# Nanobody substitutions against a DUF2867 protein

A lone tryptophan, set in a helix, distinguishes a binding site otherwise built largely from loops rich in proline, aromatic and acidic residues. The target is a DUF2867 domain-containing protein from a Bacillota bacterium, possibly one domain of it, and the binder is a nanobody. Every structure and outcome here is computed, not measured.

Target sequence: MPKCEMWKEFIIDAERAWLRVFDSGKRSPFLSPDGAPLLRLPMRWQRRRCIYNYFRRWWGPTLAGNMLRNLPIFDRGGCLYVAAYDVPPISLNVSQVTLLEDNNERILLRAVLTGGYDEPLVINYVVKKHPLTKHYMIVARSDYEDFRYHGKRIEE

Starting nanobody: QVQLQESGGGLVQAGGSLRLSCAASGGTRSIRVMAWFRQAPGKAREFAAGINLRSGSTDYEDSVKGRFTISRDNAKNTMYLQMNSLKPEDTAVYYCAARYFSFKHTLSYERGYNYWGKGTQVTVSS

The predicted pose of the binder on its target:
């Protein structure tokens, strides 16, 4: 596979990971405190650690942690559910990926994402190779407006 | 990160009016709902008014209906609370809040809000 096509497929999968978990739930009789249907997460994601590990296939520890915290997950009766909220628009169509830098310290990618908003989004990614497992992980993403990746919020 | 800045609080006599503002910055594209909560001395924080930024739908706590009006200026990413016919029991710290998830018109669920301002004091003297 050409190197640019490999990076395009990597970014596509990374950008879809959050929504794959959010959309995976199945009907239940339960409601969130604000009345939204709770959808039972599949067995593979019945532990927060398993969801985190799924995100870690593409994302570094900080961003994967943020993604987990930003899922509307509710614990009920020892099972995990996701609330069927309306979410903000998400640009998931990756039209092009450019390799800007590839050296021993980092890989820098630029992608054009569309589908969530009228205007294309130009996103820069910093990718590093994990020192032990040798897998690639996104450690920085330039679009700070995307709710999926926001850092931890202090409630009240 | 989203930041919320309240302004417009102060001291006012009963029967008077104030207009609170909440300016949102830093990642506001994802915000779906904004609201005002208030906390009177010695009491739990309570919902006052909310607005769905996409639909324009509003909701109000019964004790403020007809006296308070929530509105927005999407171009400035600013929400307003016009407070008329103020009463001493309206004395509280008023907090601006925002959330990026929504469901129908359920605006009063405090724990659903992702971002909070520091609050602005409103004091209504008798």
């Amino acid at each position: 596979m050409p190197k640019c096509e490999m990076w395009k497929e990597f970014i596509i999968d990374a950008e879809r990971a959050w929504l794959r978990v959010f959309d995976s739930g199945k009907r239940s009789p339960f409601l969130s405190p604000d009345g939204a249907p709770l959808l039972r997460l599949p067995m593979r994601w019945q532990r927060r650690r398993c969801i985190y590990n799924y995100f870690r296939r593409w994302w570094g520890p900080t961003l994967a942690g943020n993604m987990l915290r930003n899922l509307p997950i509710f614990d009920r009766g020892g099972c995990l559910y996701v609330a069927a909220y309306d979410v903000p628009p998400i640009s998931l169509n990756v039209s092009q990926v450019t390799l800007l830098e590839d050296n021993n310290e980092r890989i820098l990618l630029r992608a054009v994402l569309t589908g969530g908003y009228d205007e294309p989004l130009v996103i820069n990614y910093v990718v590093k190779k994990h020192p032990l497992t040798k897998h690639y992980m996104i450690v920085a993403r330039s679009d700070y407006e995307d709710f999926r990746y926001h850092g931890k919020r202090i409630e009240e | 990160q989203v930041q919320l800045q309240e302004s417009g609080g102060g001291l006012v006599q009963a029967g008077g009016s104030l207009r609170l503002s909440c300016a949102a910055s830093g990642g506001t594209r994802s915000i779906r709902v904004m609201a005002w909560f208030r906390q009177a001395p010695g009491k739990a924080r309570e919902f006052a008014a909310g607005i769905n930024l996409r639909s324009g739908s509003t909701d109000y706590e019964d004790s403020v209906k007809g006296r308070f009006t929530i509105s927005r200026d999407n171009a400035k990413n600013t929400m307003y609370l016009q407070m008329n016919s103020l009463k001493p029991e309206d004395t509280a710290v008023y907090y601006c809040a925002a959330r990026y998830f929504s469901f129908k018109h359920t605006l009063s669920y405090e724990r659903g809000y992702n971002y909070w301002g520091k609050g602005t004091q409103v004091t209504v003297s008798s």

Numbering runs sequentially along each chain and follows no antibody scheme. Each candidate carries substitutions in the binder's CDR loops and is compared with the template, the best design so far.

## Candidate 1

Problem: What follows from G26L in CDR1 together with S102Q in CDR3?

Solution: The pair is predicted to destabilize the complex severely, leaving no reliable pose. In the template, G26 only grazes target Y144, while S102 makes a backbone-to-backbone hydrogen bond with target D86. Either larger side chain might disturb its loop, but their effects cannot be separated.

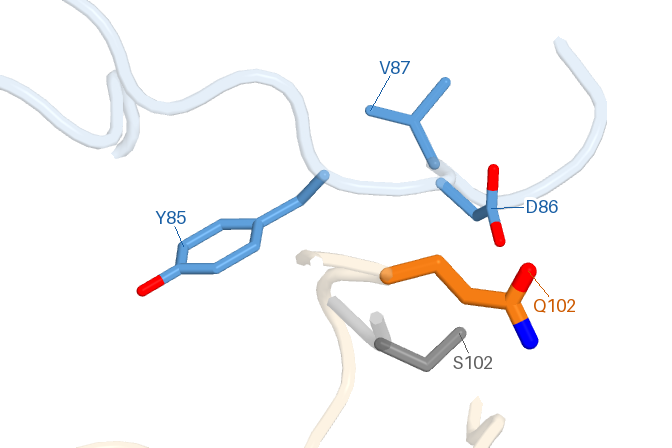
S102Q, laid onto the template's pose near target Y85, D86 and V87, with the old side chain gray, the new one orange and target residues blue. Each close-up shows one of several predicted models, with close polar atoms joined by dashes; a bond that most other predictions lack is treated as absent in the text.

## Candidate 2

Problem: How does CDR3 respond to F103Y and T106N?

Solution: The modelled interface improves, and this becomes the template. Y103 lies against target G35, A36, P37 and Y85, as the phenylalanine did. N106 still touches target D34, though without threonine's hydrogen bond to its backbone in this model, and binder F101 adds contact with target P88. Both substitutions add polarity while keeping their packing, but neither can be credited alone.

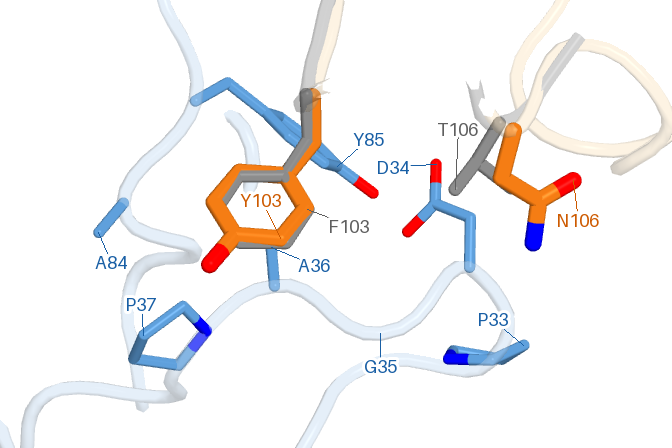
F103Y and T106N beside target D34, G35, A36, P37 and Y85.

## Candidate 3

Problem: What do G27Y in CDR1 and L107F in CDR3 do?

Solution: They are predicted to stabilize the complex, and both are carried forward. G27 merely brushes the target, whereas Y27 hydrogen-bonds to target D143 and packs against D143, E145 and D146. Binder Y109 also reaches target F74. In exchange, binder R29 loses its hydrogen bond to target Y117 and its packing on E145, and S30 its bond to the E145 backbone. Position 107 has no lasting contact either way, so Y27 is the likelier contributor, though it is not tested alone.

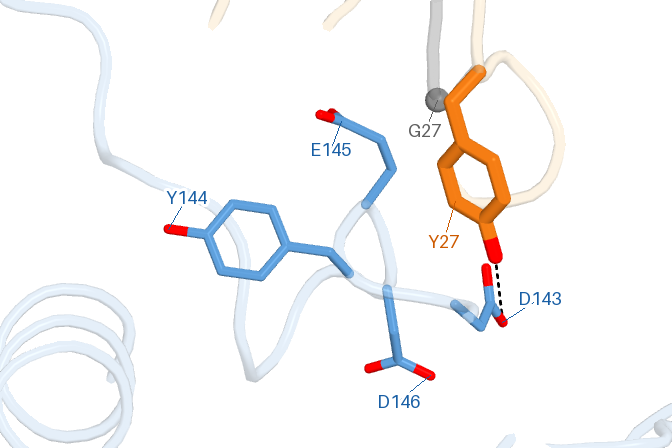
G27Y beside target D143, Y144, E145 and D146.

## Candidate 4

Problem: What is the effect of R32Y in CDR1?

Solution: This candidate is a poorer predicted binder. R32 rests on target P88, while the tyrosine moves to D86 and V87, and binder R54 picks up target P89. A rigid, neutral ring may suit this aspartate-bearing loop less well than arginine does.

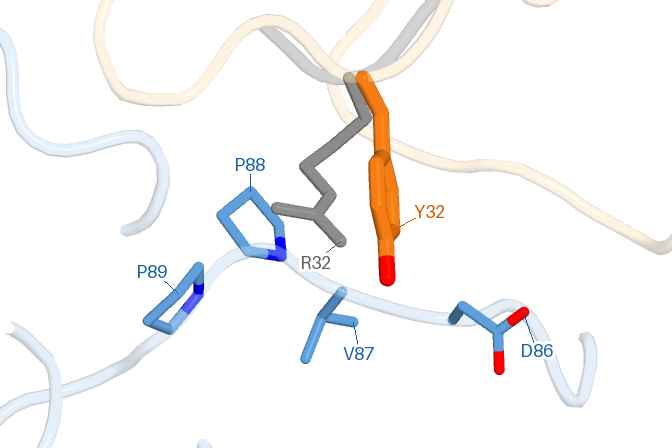
R32Y near target D86, V87, P88 and P89.

## Candidate 5

Problem: How do Y100D and F101L in CDR3 fare?

Solution: The modelled interface deteriorates sharply, with no dependable pose. In the template, Y100 packs on target F147 and H150 and hydrogen-bonds to H150. F101 sits among target W18, P72, Y85, V87, P88 and F147. Losing both rings probably leaves this hydrophobic patch poorly covered.

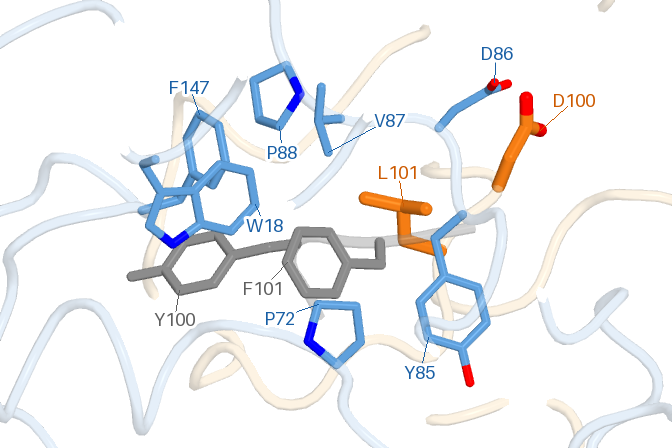
Y100D and F101L with target W18, P72, Y85, V87, P88 and F147.

## Candidate 6

Problem: What happens with Y103M in CDR3?

Solution: The substitution is predicted to be damaging. Methionine keeps target A36 and Y85 and touches D34, but gives up G35 and P37. A flat ring probably covers this glycine-alanine-proline stretch better than a flexible chain.

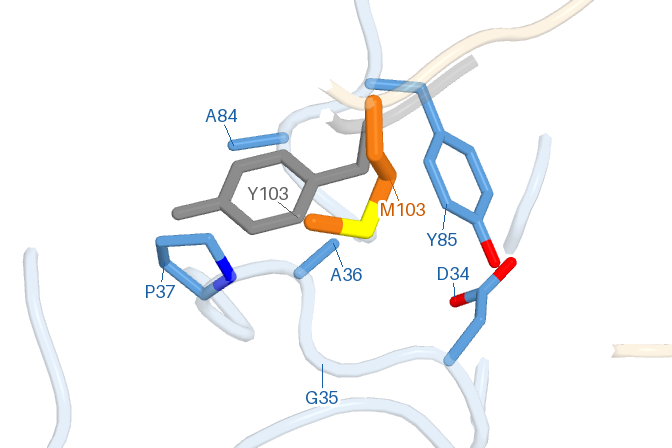
Y103M beside target D34, G35, A36, P37 and Y85.

## Candidate 7

Problem: What results from R29K in CDR1 with N114A in CDR3?

Solution: The result is a much poorer predicted binder, docked differently. R29 lies against target Y117, whereas K29 ends up grazing D34. Position 114, previously without a stable contact, now meets target V87 and P88. Lysine keeps the charge but lacks arginine's flat guanidinium group, which may matter, although N114A could also drive the change.

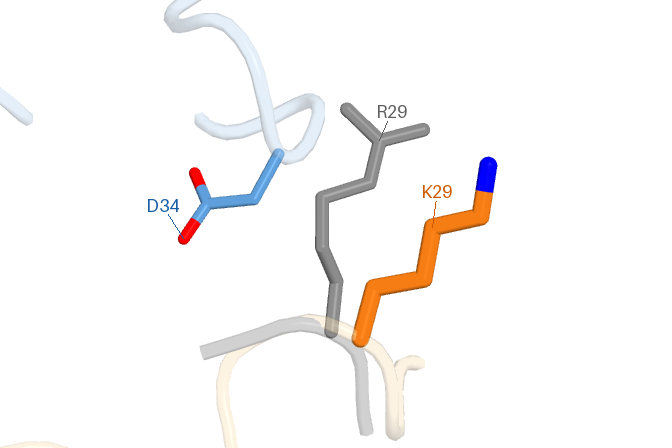
R29K near target D34, with the old binder laid onto the new pose.

## Candidate 8

Problem: How does Y109H in CDR3 compare?

Solution: The modelled interface deteriorates. Histidine retains tyrosine's contacts with target P33 and D34 but misses F74, while binder R32 gains target V87. The smaller ring may cover this edge of the site less well.

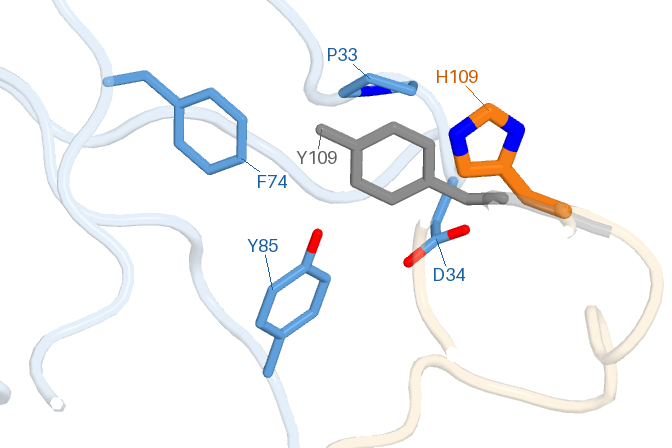
Y109H near target P33, D34, F74 and Y85.

## Candidate 9

Problem: What comes of Y100N and F101N in CDR3?

Solution: They are predicted to be highly damaging, and no convincing pose emerges. Small polar amides presumably cannot replace the packing of Y100 on target F147 and H150, or of F101 in the patch around W18.

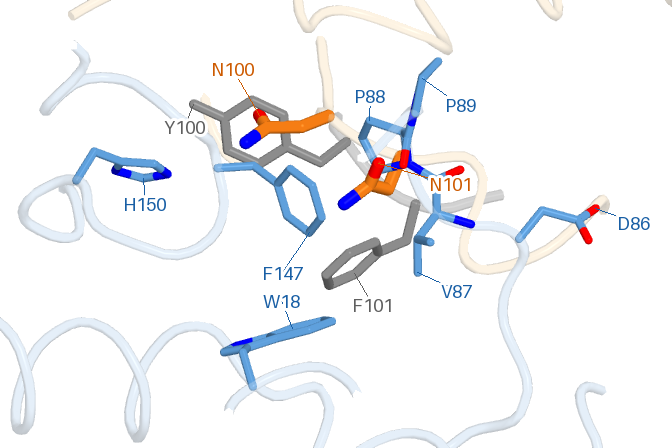
Y100N and F101N, laid onto the template's pose near target W18, V87, P88, F147 and H150.

## Candidate 10

Problem: What does H105N in CDR3 change?

Solution: It is predicted to be advantageous and joins the template. Neither residue touches the target consistently, so the contacts do not explain the gain. Binder Y109 even loses target F74, which suggests that this lost contact is not the main reason for the Y109H result.

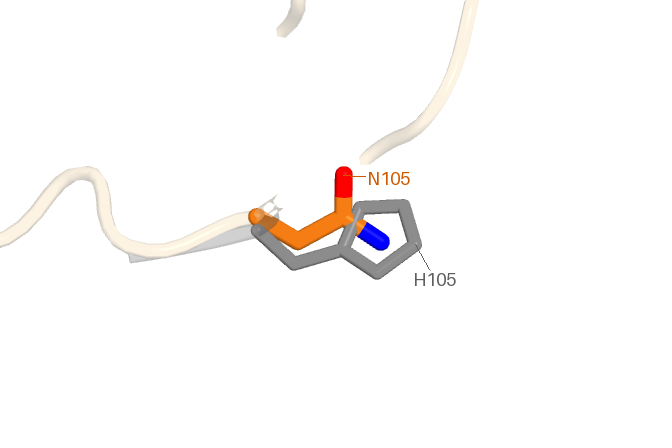
H105N, with no target residue close enough to be drawn.

## Candidate 11

Problem: What is the outcome of F101I in CDR3?

Solution: This substitution alone is predicted to destabilize the complex greatly, and the binder finds no trustworthy pose. Isoleucine is hydrophobic, but shorter and branched near the backbone. The patch around target W18, Y85 and F147 apparently needs the reach and flat face of phenylalanine.

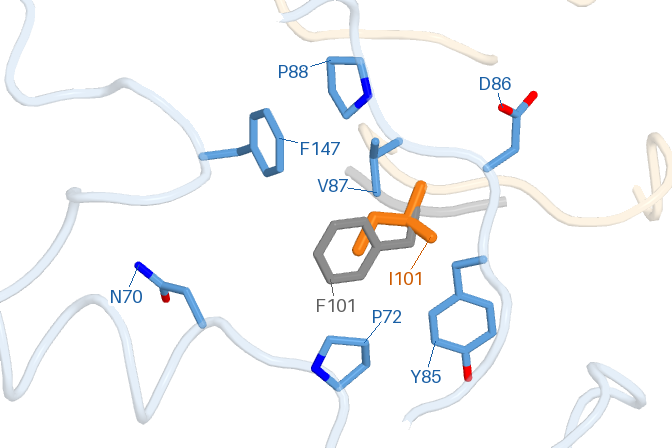
F101I with target P72, Y85, V87, P88 and F147.

## Candidate 12

Problem: How does R29S in CDR1 perform?

Solution: The modelled interface deteriorates badly and the pose shifts. R29 packs on target Y117 and forms a salt bridge with D143, while serine holds no steady contact. Binder Y27 also loses target D143 and D146, suggesting that arginine helps keep CDR1 in place.

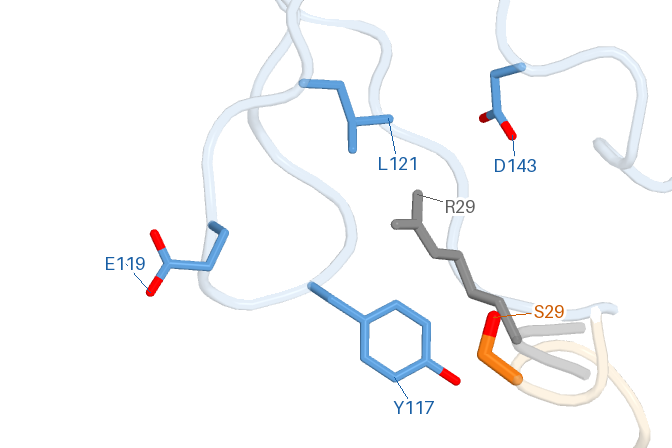
R29S near target Y117, E119, L121 and D143.

## Candidate 13

Problem: What follows from Y103R and Y109D in CDR3?

Solution: A far poorer predicted binder results, with no credible pose. The two tyrosines normally cover the target loop from P33 to P37. Charged replacements probably pack it poorly, and an aspartate could repel target D34, but the individual effects are unknown.

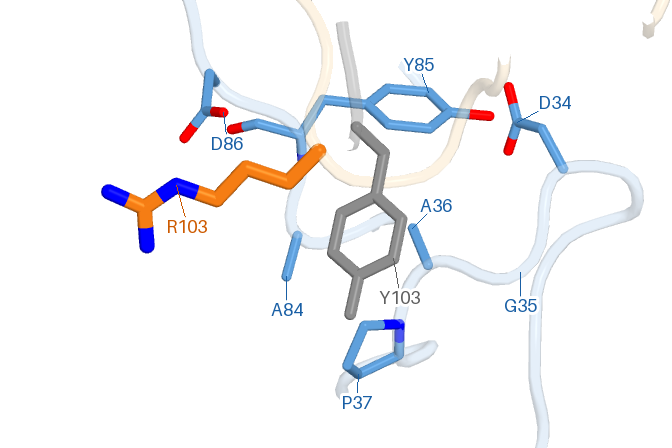
Y103R, laid onto the template's pose near target G35, A36, P37 and Y85.

## Candidate 14

Problem: What is the effect of Y109F in CDR3?

Solution: It is predicted to destabilize the complex. Phenylalanine touches target P33 and D34 just as tyrosine does, so the contacts offer no explanation. Taken with Y109H, this suggests that both the six-membered ring and its hydroxyl are useful.

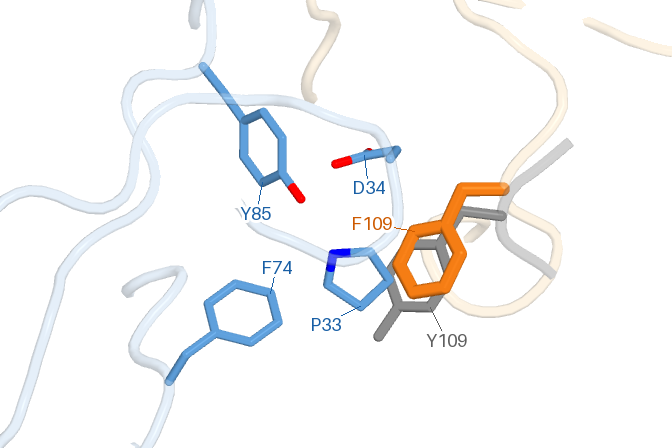
Y109F near target P33, D34, F74 and Y85.

## Candidate 15

Problem: How do Y103W and Y115R in CDR3 fare?

Solution: Together they are predicted to be very damaging. W103 keeps tyrosine's packing and adds a hydrogen bond to the backbone of target G35. However, R115 loses the faint contact of Y115 with target H150, and binder Y100 loses its hydrogen bond there. The cost could come from either substitution, and an added hydrogen bond evidently guarantees no gain.

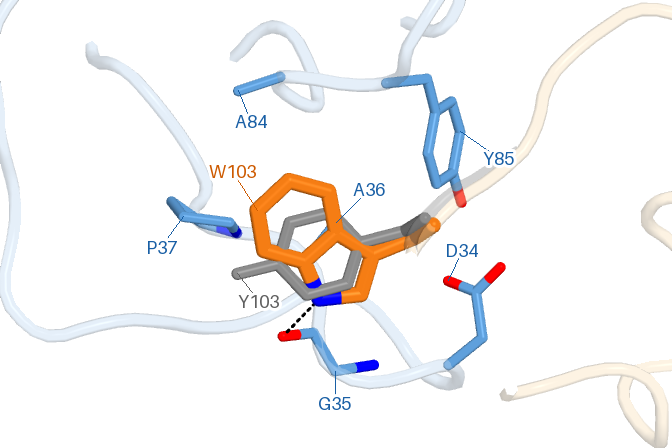
Y103W beside target G35, A36, P37 and Y85.

## Candidate 16

Problem: What do R32H in CDR1 and Y100F in CDR3 do?

Solution: The pair is predicted to be tolerated, with no clear change, and the template stays. F100 still packs on target F147 and H150 without the hydrogen bond, so the ring seems more important than the hydroxyl. Binder N106 loses its packing on target D34. Like Y32 earlier, H32 trades target P88 for D86 and V87, and binder R54 gains P89. That shift alone therefore need not be costly, unless Y100F offsets it.

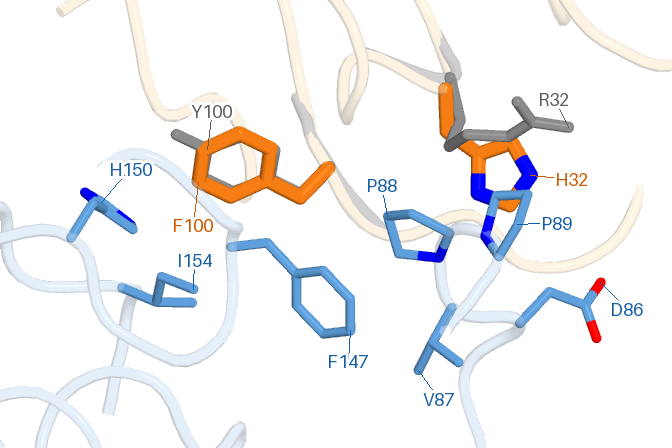
R32H and Y100F with target D86, V87, P88, F147 and H150.

## Candidate 17

Problem: What results from Y27R in CDR1 with F101L in CDR3?

Solution: The modelled interface deteriorates steeply. R27 touches target Y144 and E145 but loses D143 and D146. L101 keeps part of the hydrophobic patch but misses target W18 and P88. Nearby contacts rearrange, including a new salt bridge from binder R29 to target E119, without making up the loss. The result fits the other F101 variants, though Y27R may contribute.

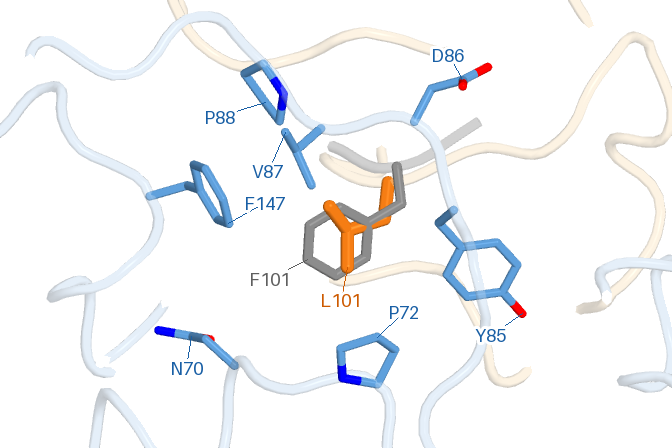
F101L with target P72, Y85, V87, P88 and F147.

## Candidate 18

Problem: How does R29N in CDR1 compare?

Solution: It gives a much poorer predicted binder. Asparagine scarcely reaches target Y117 and cannot form the salt bridge with D143. Binder S30 gains a hydrogen bond to Y117, while Y100 loses its bond to H150. Alongside the serine and lysine variants, this suggests a need for arginine's combination of length, charge and flat tip.

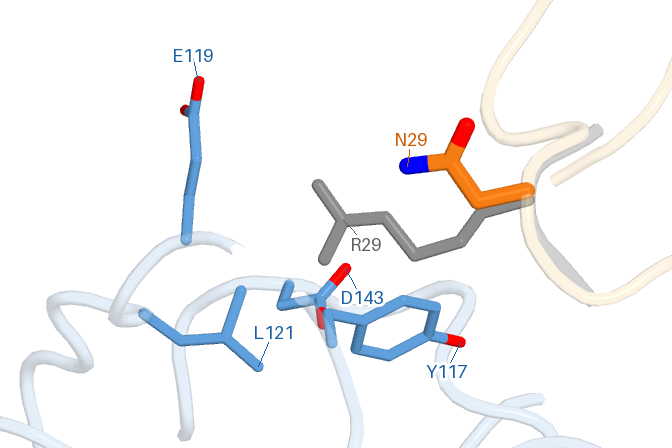
R29N near target Y117, E119, L121 and D143.

## The final design

Candidate 10 is the best overall, carrying G27Y, F103Y, H105N, T106N and L107F. It is a far better predicted binder than the starting nanobody, and its interface is modelled with confidence.

Final sequence: QVQLQESGGGLVQAGGSLRLSCAASGYTRSIRVMAWFRQAPGKAREFAAGINLRSGSTDYEDSVKGRFTISRDNAKNTMYLQMNSLKPEDTAVYYCAARYFSYKNNFSYERGYNYWGKGTQVTVSS

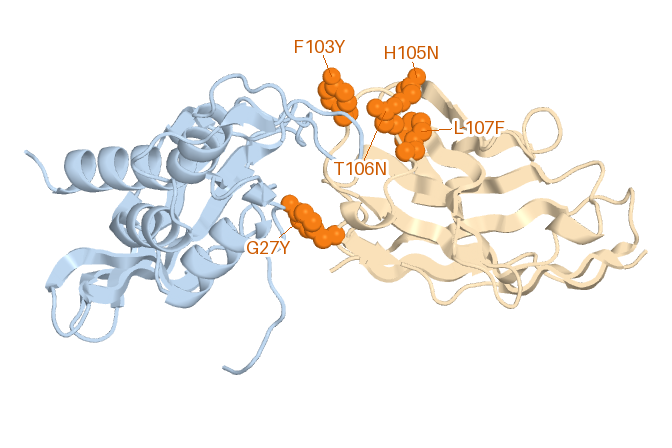
The whole final complex, with the target pale blue, the binder pale orange and side chains that differ from the start as orange spheres.

## What this target wants

The predictions favor aromatic coverage by CDR3. Binder F101 carries the hydrophobic patch around target W18, Y85 and F147, supported by a ring at 100 against F147 and H150. Tyrosines at 103 and 109 cover the target's P33 to P37 loop. Binder R99 adds a salt bridge to target D34, N106 bonds to that residue's backbone in the final model, and S102 pairs backbones with target D86, although none of these is varied alone. Asparagine is preferred to histidine at binder 105, for reasons unknown.

In CDR1, the predictions favor arginine at 29, between target Y117 and D143, and tyrosine at 27 along the acidic loop. They argue against aliphatic or polar residues at 101, short neutral residues at 29, tyrosine at 32, methionine at 103, and any of the tested replacements for tyrosine at 109.